Engineer: What is the target, and where does the antibody sit on it?

Analyst: It is a sporulation protein from Butyrivibrio, or possibly one domain of it. The site is mostly beta strand, with some adjoining loop residues.

Engineer: Here is the target sequence: MKEFSPIITIHGNKELYIENFKKIYELRNELVKIMTDESIVNIKGNNLYVEYMNDSDIKIIGNLSEVKLSEV

And the starting antibody Fv: VH: QVQLVQSGAEVKKPGASVKVSCKASGYTFRNYFISWVRQAPGQGLEWMGWILLGSGITNYAQKLQGRVTMTTDTSTSTAYMELRSLRSDDTAVYYCARHSVRYFSAFGLWGRGTLVTVSS VL: DIQMTQSPSSVSASVGDRVTITCRASQGIDDDLAWYQQKPGKAPKLLIYAADNLESGVPSRFSGSGSGTDFTLTISSLQPEDFATYYCQQYSIESTTFGGGTKVEIK

Folding the sequences together gives this model.
Amino acid sequence: MKEFSPIITIHGNKELYIENFKKIYELRNELVKIMTDESIVNIKGNNLYVEYMNDSDIKIIGNLSEVKLSEV
Amino acid sequence: QVQLVQSGAEVKKPGASVKVSCKASGYTFRNYFISWVRQAPGQGLEWMGWILLGSGITNYAQKLQGRVTMTTDTSTSTAYMELRSLRSDDTAVYYCARHSVRYFSAFGLWGRGTLVTVSS
Amino acid sequence: DIQMTQSPSSVSASVGDRVTITCRASQGIDDDLAWYQQKPGKAPKLLIYAADNLESGVPSRFSGSGSGTDFTLTISSLQPEDFATYYCQQYSIESTTFGGGTKVEIK
Repeated sequence: MKEFSPIITIHGNKELYIENFKKIYELRNELVKIMTDESIVNIKGNNLYVEYMNDSDIKIIGNLSEVKLSEV
Repeated sequence: QVQLVQSGAEVKKPGASVKVSCKASGYTFRNYFISWVRQAPGQGLEWMGWILLGSGITNYAQKLQGRVTMTTDTSTSTAYMELRSLRSDDTAVYYCARHSVRYFSAFGLWGRGTLVTVSS
Repeated sequence: DIQMTQSPSSVSASVGDRVTITCRASQGIDDDLAWYQQKPGKAPKLLIYAADNLESGVPSRFSGSGSGTDFTLTISSLQPEDFATYYCQQYSIESTTFGGGTKVEIK
């Protein structure tokens, strides 16, 4: 099995880090949607942007108001 | 009205470098990805890589690793693509394109293209 | 990388004809496929995204279908302004790729 479960880490209401994401569905100042193997991570807030990204990991920073996991 | 305005045509010799600019006018964006796509005369489209405006994070096509550098200037909302060690087969129109915000990685907005001619 | 095989490479057609262009991915890409139209000397223009969603401002005679590996662009009744080259694009993985193109020419 070569797939790794996503790991979502939230620091306060300012930073959200996803290990093992698949792709970005939306990337707006107030809404970010990230696909993983298990769910879509829906991130609401303001001044949201990508601070770090590589082929498997992504870090979103800004003012986080809601993080919701929905079905793929 | 959002537009991507590219720098003008360039003529270069083999071994030189070229740097093409792409300015996003009408809207300043931190979360926009800009891809560079080239098209040799009479040929199809070849993706070169993308850069994330703001952070400057990049992802280059494997074939171009080591020869391409993409940068951004957030104060002017401008993306740059530099291609080094030019060869005659680098002659192409170089397009910048903005990724769609809803259906990421489809390219909904394109610059007019910049012709780069590499000849001895 | 995902190879995109586009066919036919060219098609001759008359105004009013139904034109069908196919694109095949070397591995499954779900519906992460776009279609572009390009006229000589112009940048490509997005027609269809997510395999079957029509981009705003694109005439309804254009439609897309397919999922997985096999995709189709259809022009239901060819118009004079539709003579162009059409490209598919997969965006399922980080290294996006284009098909080789299909030139639609006047018969």

Analyst: HC marks the heavy chain and LC the light chain, each numbered sequentially along the sequence shown. Residues with neither label belong to the target. All structures and binding outcomes here are computed predictions, not laboratory measurements.

Engineer: The first trial is HC Y103->H, in CDR-H3, where the tyrosine only grazes Y25. What happens?

Analyst: Predicted affinity holds level, so the start remains the running best. Histidine also just brushes Y25, suggesting that neither ring contributes much. Nearby, HC N31 gains a hydrogen bond to the V50 backbone, and HC V101 gains a backbone bond with L27 and contact with R28, without evident benefit.

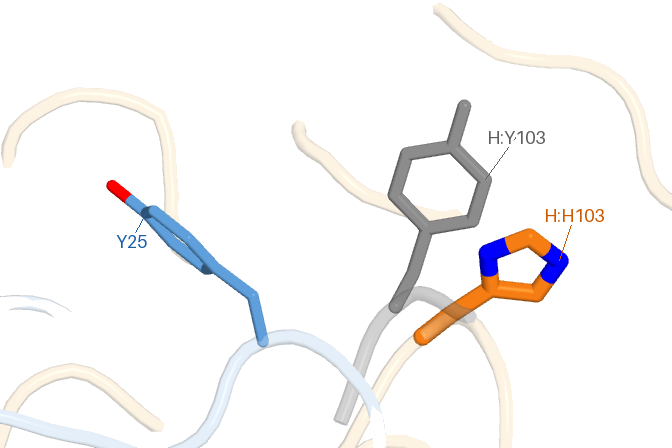
HC Y103->H beside Y25, with the old side chain in gray, the new one in orange and target residues in blue. Each close-up shows one of several predicted models, with close polar atoms joined by dashes; only those that persist from model to model count as bonds in the text.

Engineer: What about HC N31->P with HC V101->W? The CDR-H1 asparagine lies against L27 and Y49 and hydrogen-bonds to the L48 backbone, while the CDR-H3 valine skims Y25 through R28.

Analyst: Predicted affinity falls sharply, and no reliable bound structure emerges. Proline removes the amide and constrains the loop, while tryptophan adds considerable bulk. Either could be responsible.

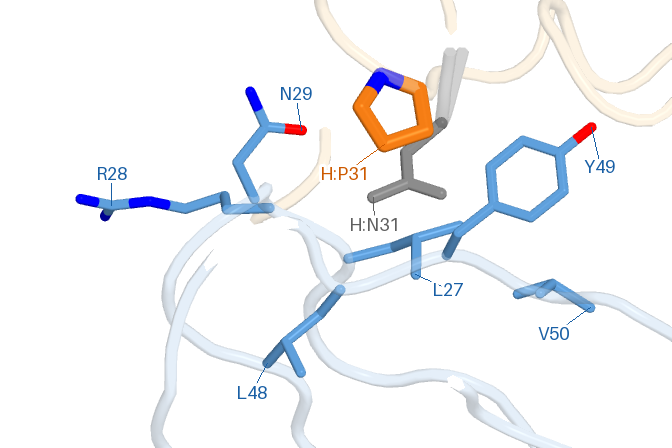
HC N31->P, shown with L27, N29, L48 and Y49.

Engineer: And HC R30->K with HC N31->Y? In CDR-H1, the arginine rests on Y49, beside the asparagine's contacts with L27, L48 and Y49.

Analyst: The pair is computed to be unfavorable, and its placement is uncertain. Lysine keeps the charge but lacks arginine's flat guanidinium group, and tyrosine may be too large for its spot. Their effects can't be separated.

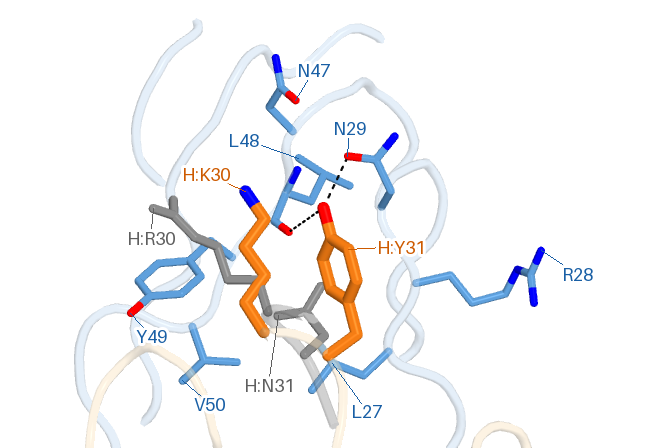
HC R30->K and HC N31->Y near L27, L48 and Y49.

Engineer: Take HC F33->H in CDR-H1 with HC F104->Y in CDR-H3. Both phenylalanines touch I24, and HC F33 also meets M53.

Analyst: There is a large fall in predicted affinity, with no trustworthy pose. Both changes put polar atoms beside a hydrophobic patch, which plausibly costs more in lost hydration than it returns.

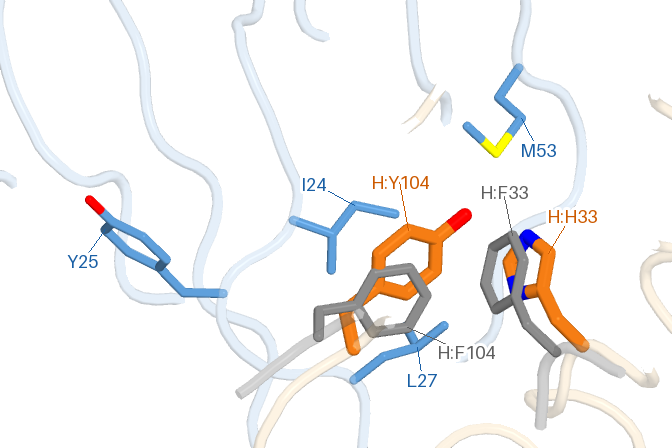
HC F33->H and HC F104->Y with I24, Y25, L27 and M53.

Engineer: How does HC N31->M fare with HC Y103->L? These replace the asparagine against L27, L48 and Y49 and the tyrosine at the edge of Y25.

Analyst: Predicted affinity is essentially unchanged, and the pair isn't kept. Methionine loses the L48 bond but lies against L27, Y49 and V50. HC L103 forms a backbone hydrogen bond with Y25, and HC S55 bonds to the V50 backbone. These gains may offset the loss, so asparagine is not indispensable here.

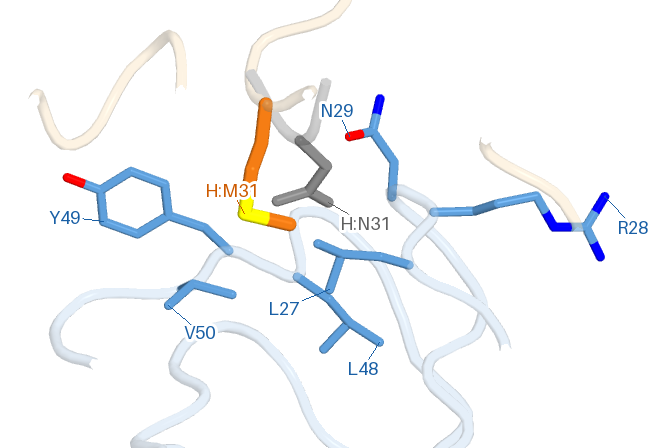
HC N31->M among L27, L48, Y49 and V50.

Engineer: What does HC F104->V do alone? The ring sits against I24.

Analyst: Predicted affinity rises, making this the running best. Valine keeps I24, adds E26 and forms a backbone hydrogen bond with Y25. A compact, beta-branched residue probably lets CDR-H3 settle against the target strand. The extra HC N31 and HC V101 contacts from the first trial also return, though they brought no gain there.

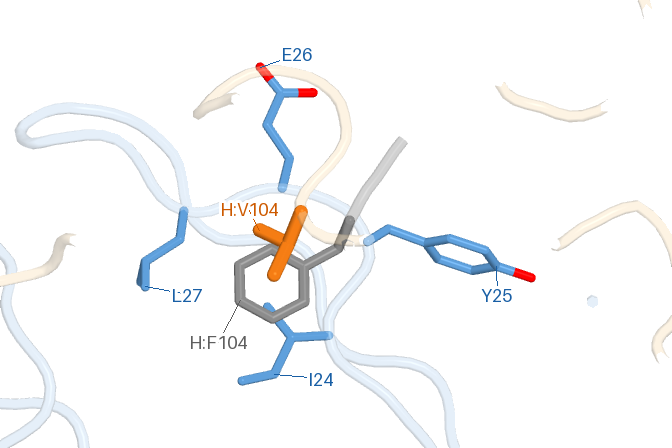
HC F104->V alongside I24, Y25, E26 and L27.

Engineer: On that design, consider HC R30->H with HC L52->K. The arginine contacts Y49, and the CDR-H2 leucine contacts V50.

Analyst: This is computed to be strongly unfavorable, and the complex can't be modelled with confidence. A charge against hydrophobic V50 is a plausible cause, but losing arginine could also matter.

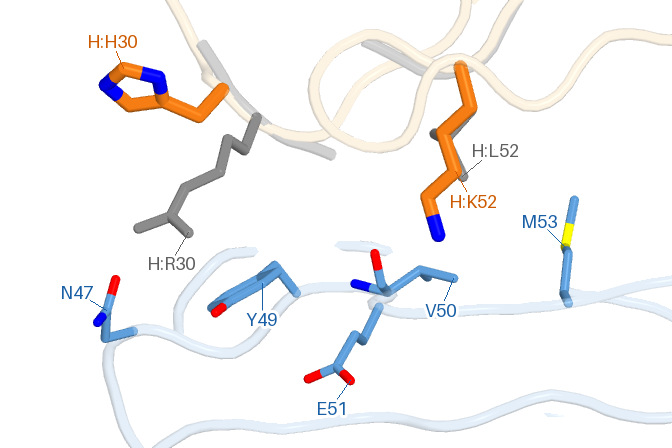
HC R30->H and HC L52->K near Y49 and V50, overlaid on the earlier design's pose.

Engineer: What of HC N31->S with HC V104->F? The asparagine touches L27 and Y49 and bonds to the L48 and V50 backbones. The valine touches I24 and E26 and pairs with the Y25 backbone.

Analyst: Predicted affinity falls steeply, leaving no dependable pose. Restoring phenylalanine makes this the starting design with only HC N31->S, which implicates serine in the lost pose. It is probably too short to match asparagine's bonds or methionine's packing.

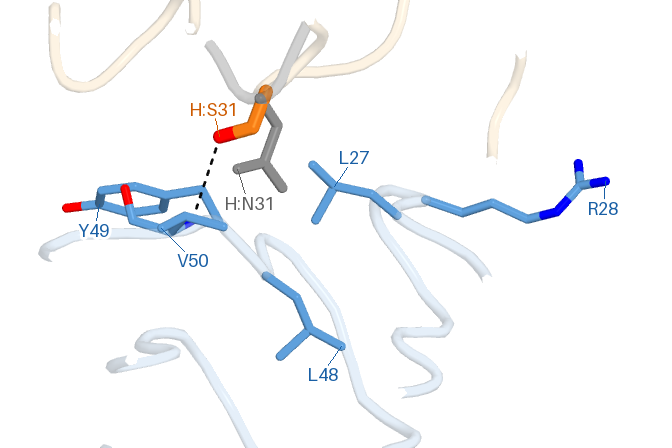
HC N31->S with L27, L48, Y49 and V50.

Engineer: And HC N31->L with HC V104->M, replacing the same residues at L27, L48, Y49 and V50 and along I24 to E26?

Analyst: Predicted affinity falls far below the running best, again without a credible pose. Leucine has neither asparagine's polar groups nor methionine's flexibility, and the longer chain at HC 104 may disturb the strand pairing. Neither is isolated.

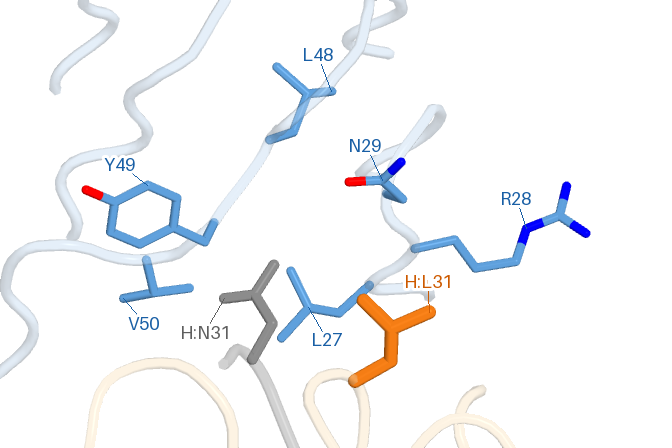
HC N31->L beside L27, N29, L48 and Y49.

Engineer: In CDR-H2, HC W50 leans on M53. What comes of HC W50->Y?

Analyst: Predicted affinity barely moves, so tryptophan stays. Tyrosine still covers M53, and LC I93 in CDR-L3 joins it. Either aromatic ring seems adequate against this methionine.

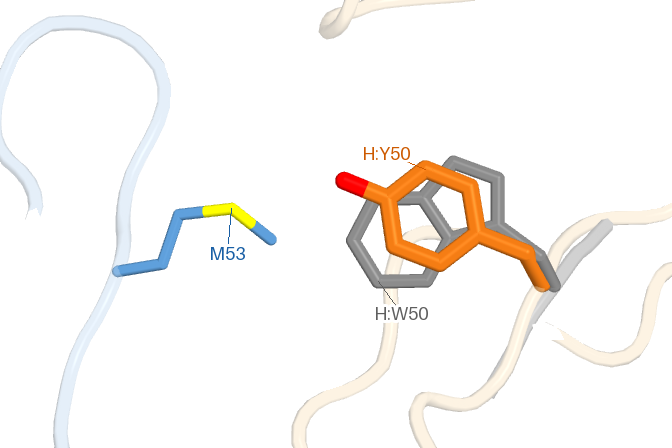
HC W50->Y next to M53.

Engineer: How about HC L52->V, where leucine meets V50?

Analyst: The change is computed to be unfavorable. Valine holds no consistent target contact, and a new touch between LC I93 and M53 doesn't compensate. Being one carbon shorter, it apparently can't reach V50.

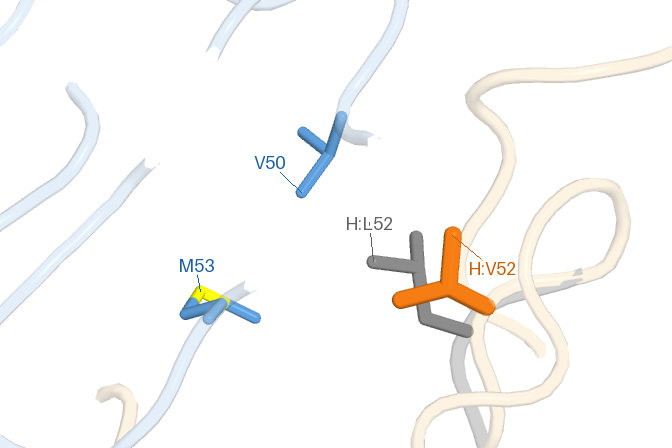
HC L52->V with V50 and M53.

Engineer: Now HC S55->M with LC E94->H. The CDR-H2 serine brushes V50 and E51, and the CDR-L3 glutamate starts out near the like-charged D55.

Analyst: Predicted affinity stays about the same, and neither change carries forward. Methionine lies against E51 and histidine against D55, but extra contact with these acidic residues seems to add little.

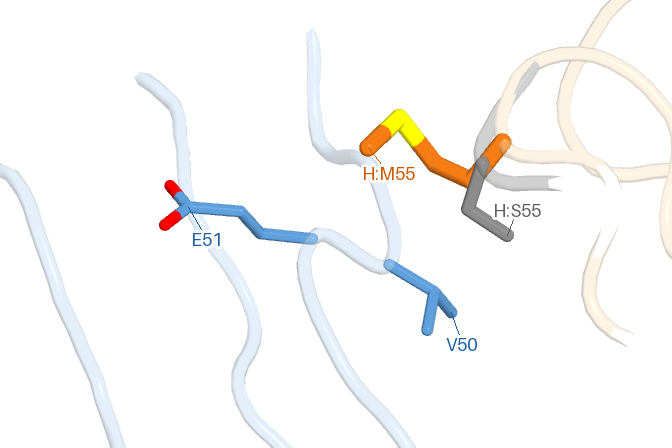
HC S55->M near V50 and E51.

Engineer: What about HC S100->N with HC V101->Q in CDR-H3? The serine has no lasting target contact, while the valine pairs with the L27 backbone and touches R28.

Analyst: The pair is computed to be favorable and becomes the running best. Glutamine keeps both contacts and adds a second hydrogen bond to the L27 backbone. HC N31 trades its V50 bond for one to N29, HC R102 rests on E26, and LC I93 meets M53. Glutamine's amide is a plausible source of the gain, though HC N100, still away from the target, could help shape the loop.

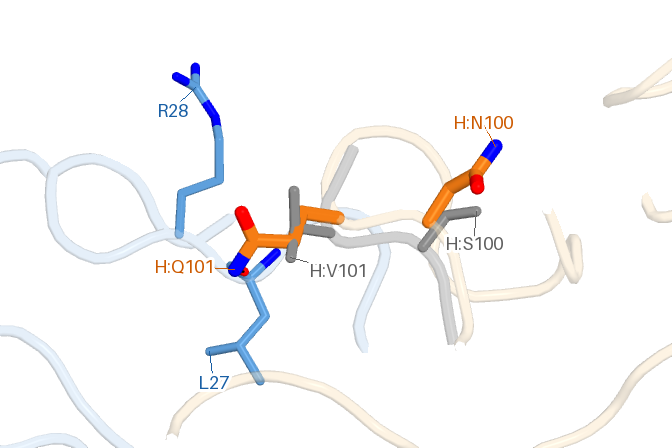
HC S100->N and HC V101->Q by L27 and R28.

Engineer: Consider HC Y103->H with LC E94->K. In the running best, the tyrosine lies against Y25 and the glutamate makes no stable target contact.

Analyst: Predicted affinity rises, and both changes carry forward. Histidine only grazes Y25, while lysine reaches D55. A positive charge near that aspartate may help, although no salt bridge is modelled. The histidine change was neutral earlier, which points toward lysine, but that was in a different background.

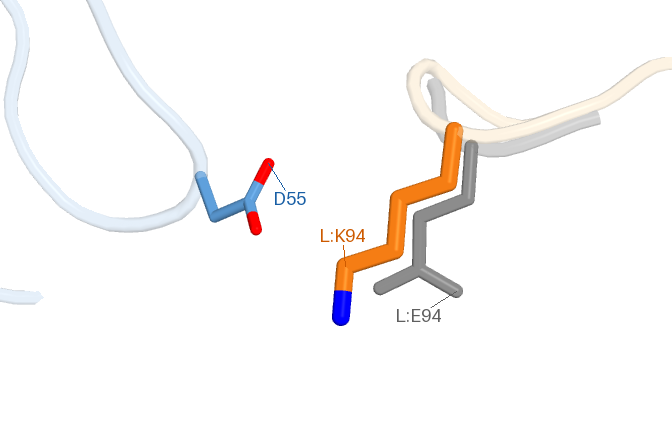
LC E94->K beside D55.

Engineer: And HC R30->G with HC Q101->E? The arginine sits on Y49, and the glutamine bonds twice to L27 and touches R28.

Analyst: Predicted affinity falls. Glycine loses Y49, and HC N31 loses its bond to N29. Glutamate keeps the backbone pairing and the R28 contact but drops the second L27 bond, as expected if that bond needs a side-chain donor. Either change could account for the decline.

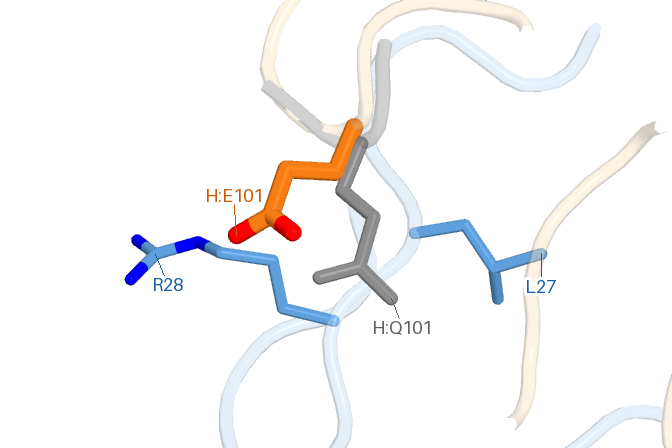
HC Q101->E with L27 and R28.

Engineer: In CDR-L1, LC D30 forms a salt bridge with K23. What does LC D30->Y do?

Analyst: It leaves predicted affinity about level, so aspartate stays. Tyrosine gives up the bridge and rests on M35, perhaps exchanging one modest interaction for another.

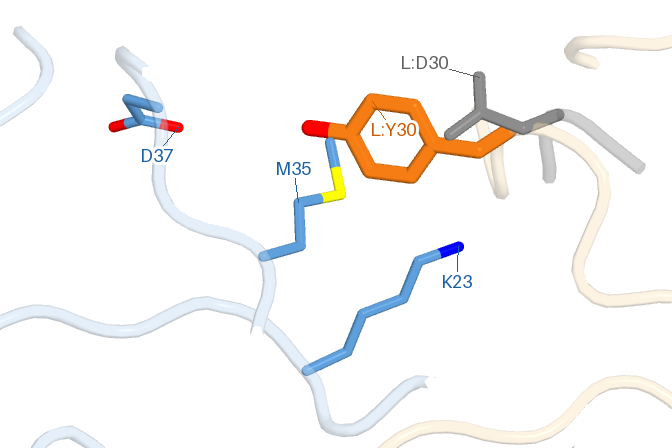
LC D30->Y with K23, M35 and D37.

Engineer: Which design is best overall?

Analyst: The one carrying HC S100->N, HC V101->Q, HC Y103->H, HC F104->V and LC E94->K. Its predicted affinity is far above the start's, and its interface is modelled with confidence.

Its sequence is: VH: QVQLVQSGAEVKKPGASVKVSCKASGYTFRNYFISWVRQAPGQGLEWMGWILLGSGITNYAQKLQGRVTMTTDTSTSTAYMELRSLRSDDTAVYYCARHNQRHVSAFGLWGRGTLVTVSS VL: DIQMTQSPSSVSASVGDRVTITCRASQGIDDDLAWYQQKPGKAPKLLIYAADNLESGVPSRFSGSGSGTDFTLTISSLQPEDFATYYCQQYSIKSTTFGGGTKVEIK

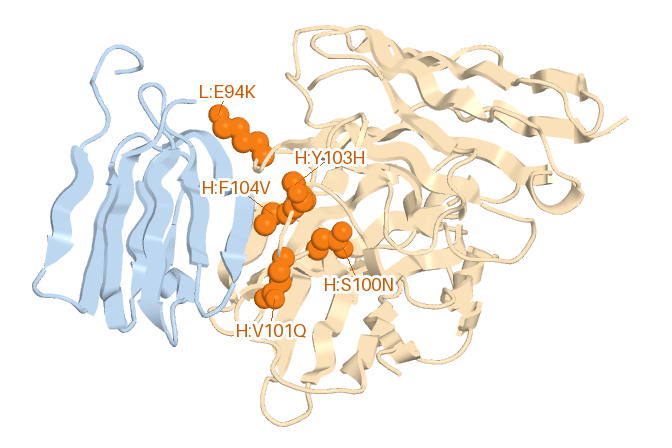
The whole final complex, with the target in pale blue, the binder in pale orange and side chains that differ from the start as orange spheres.

Engineer: So what does this target want from a binder?

Analyst: The predictions favor a CDR-H3 that pairs its backbone with Y25 and L27, with compact valine at HC 104 and a hydrogen-bonding amide at HC 101. They also favor hydrophobic cover for I24, L27, V50 and M53: phenylalanine at HC 33, tryptophan or tyrosine at HC 50, and leucine's reach at HC 52. HC I57 adds cover over Y52 and M53, though it is untested.

Around Y49, the preference is for arginine at HC 30 and asparagine at HC 31, with methionine tolerated there in one pairing. At the rim, the best design has LC D30 and LC D32 facing K23, and LC K94 facing D55. HC 103 and LC 30 appear forgiving.

The predictions argue against shortening HC 52 or putting serine at HC 31. Less certainly, since these changes come in pairs, they discourage polar or charged groups on the hydrophobic patch, proline, tyrosine or leucine at HC 31, and tryptophan or glutamate at HC 101.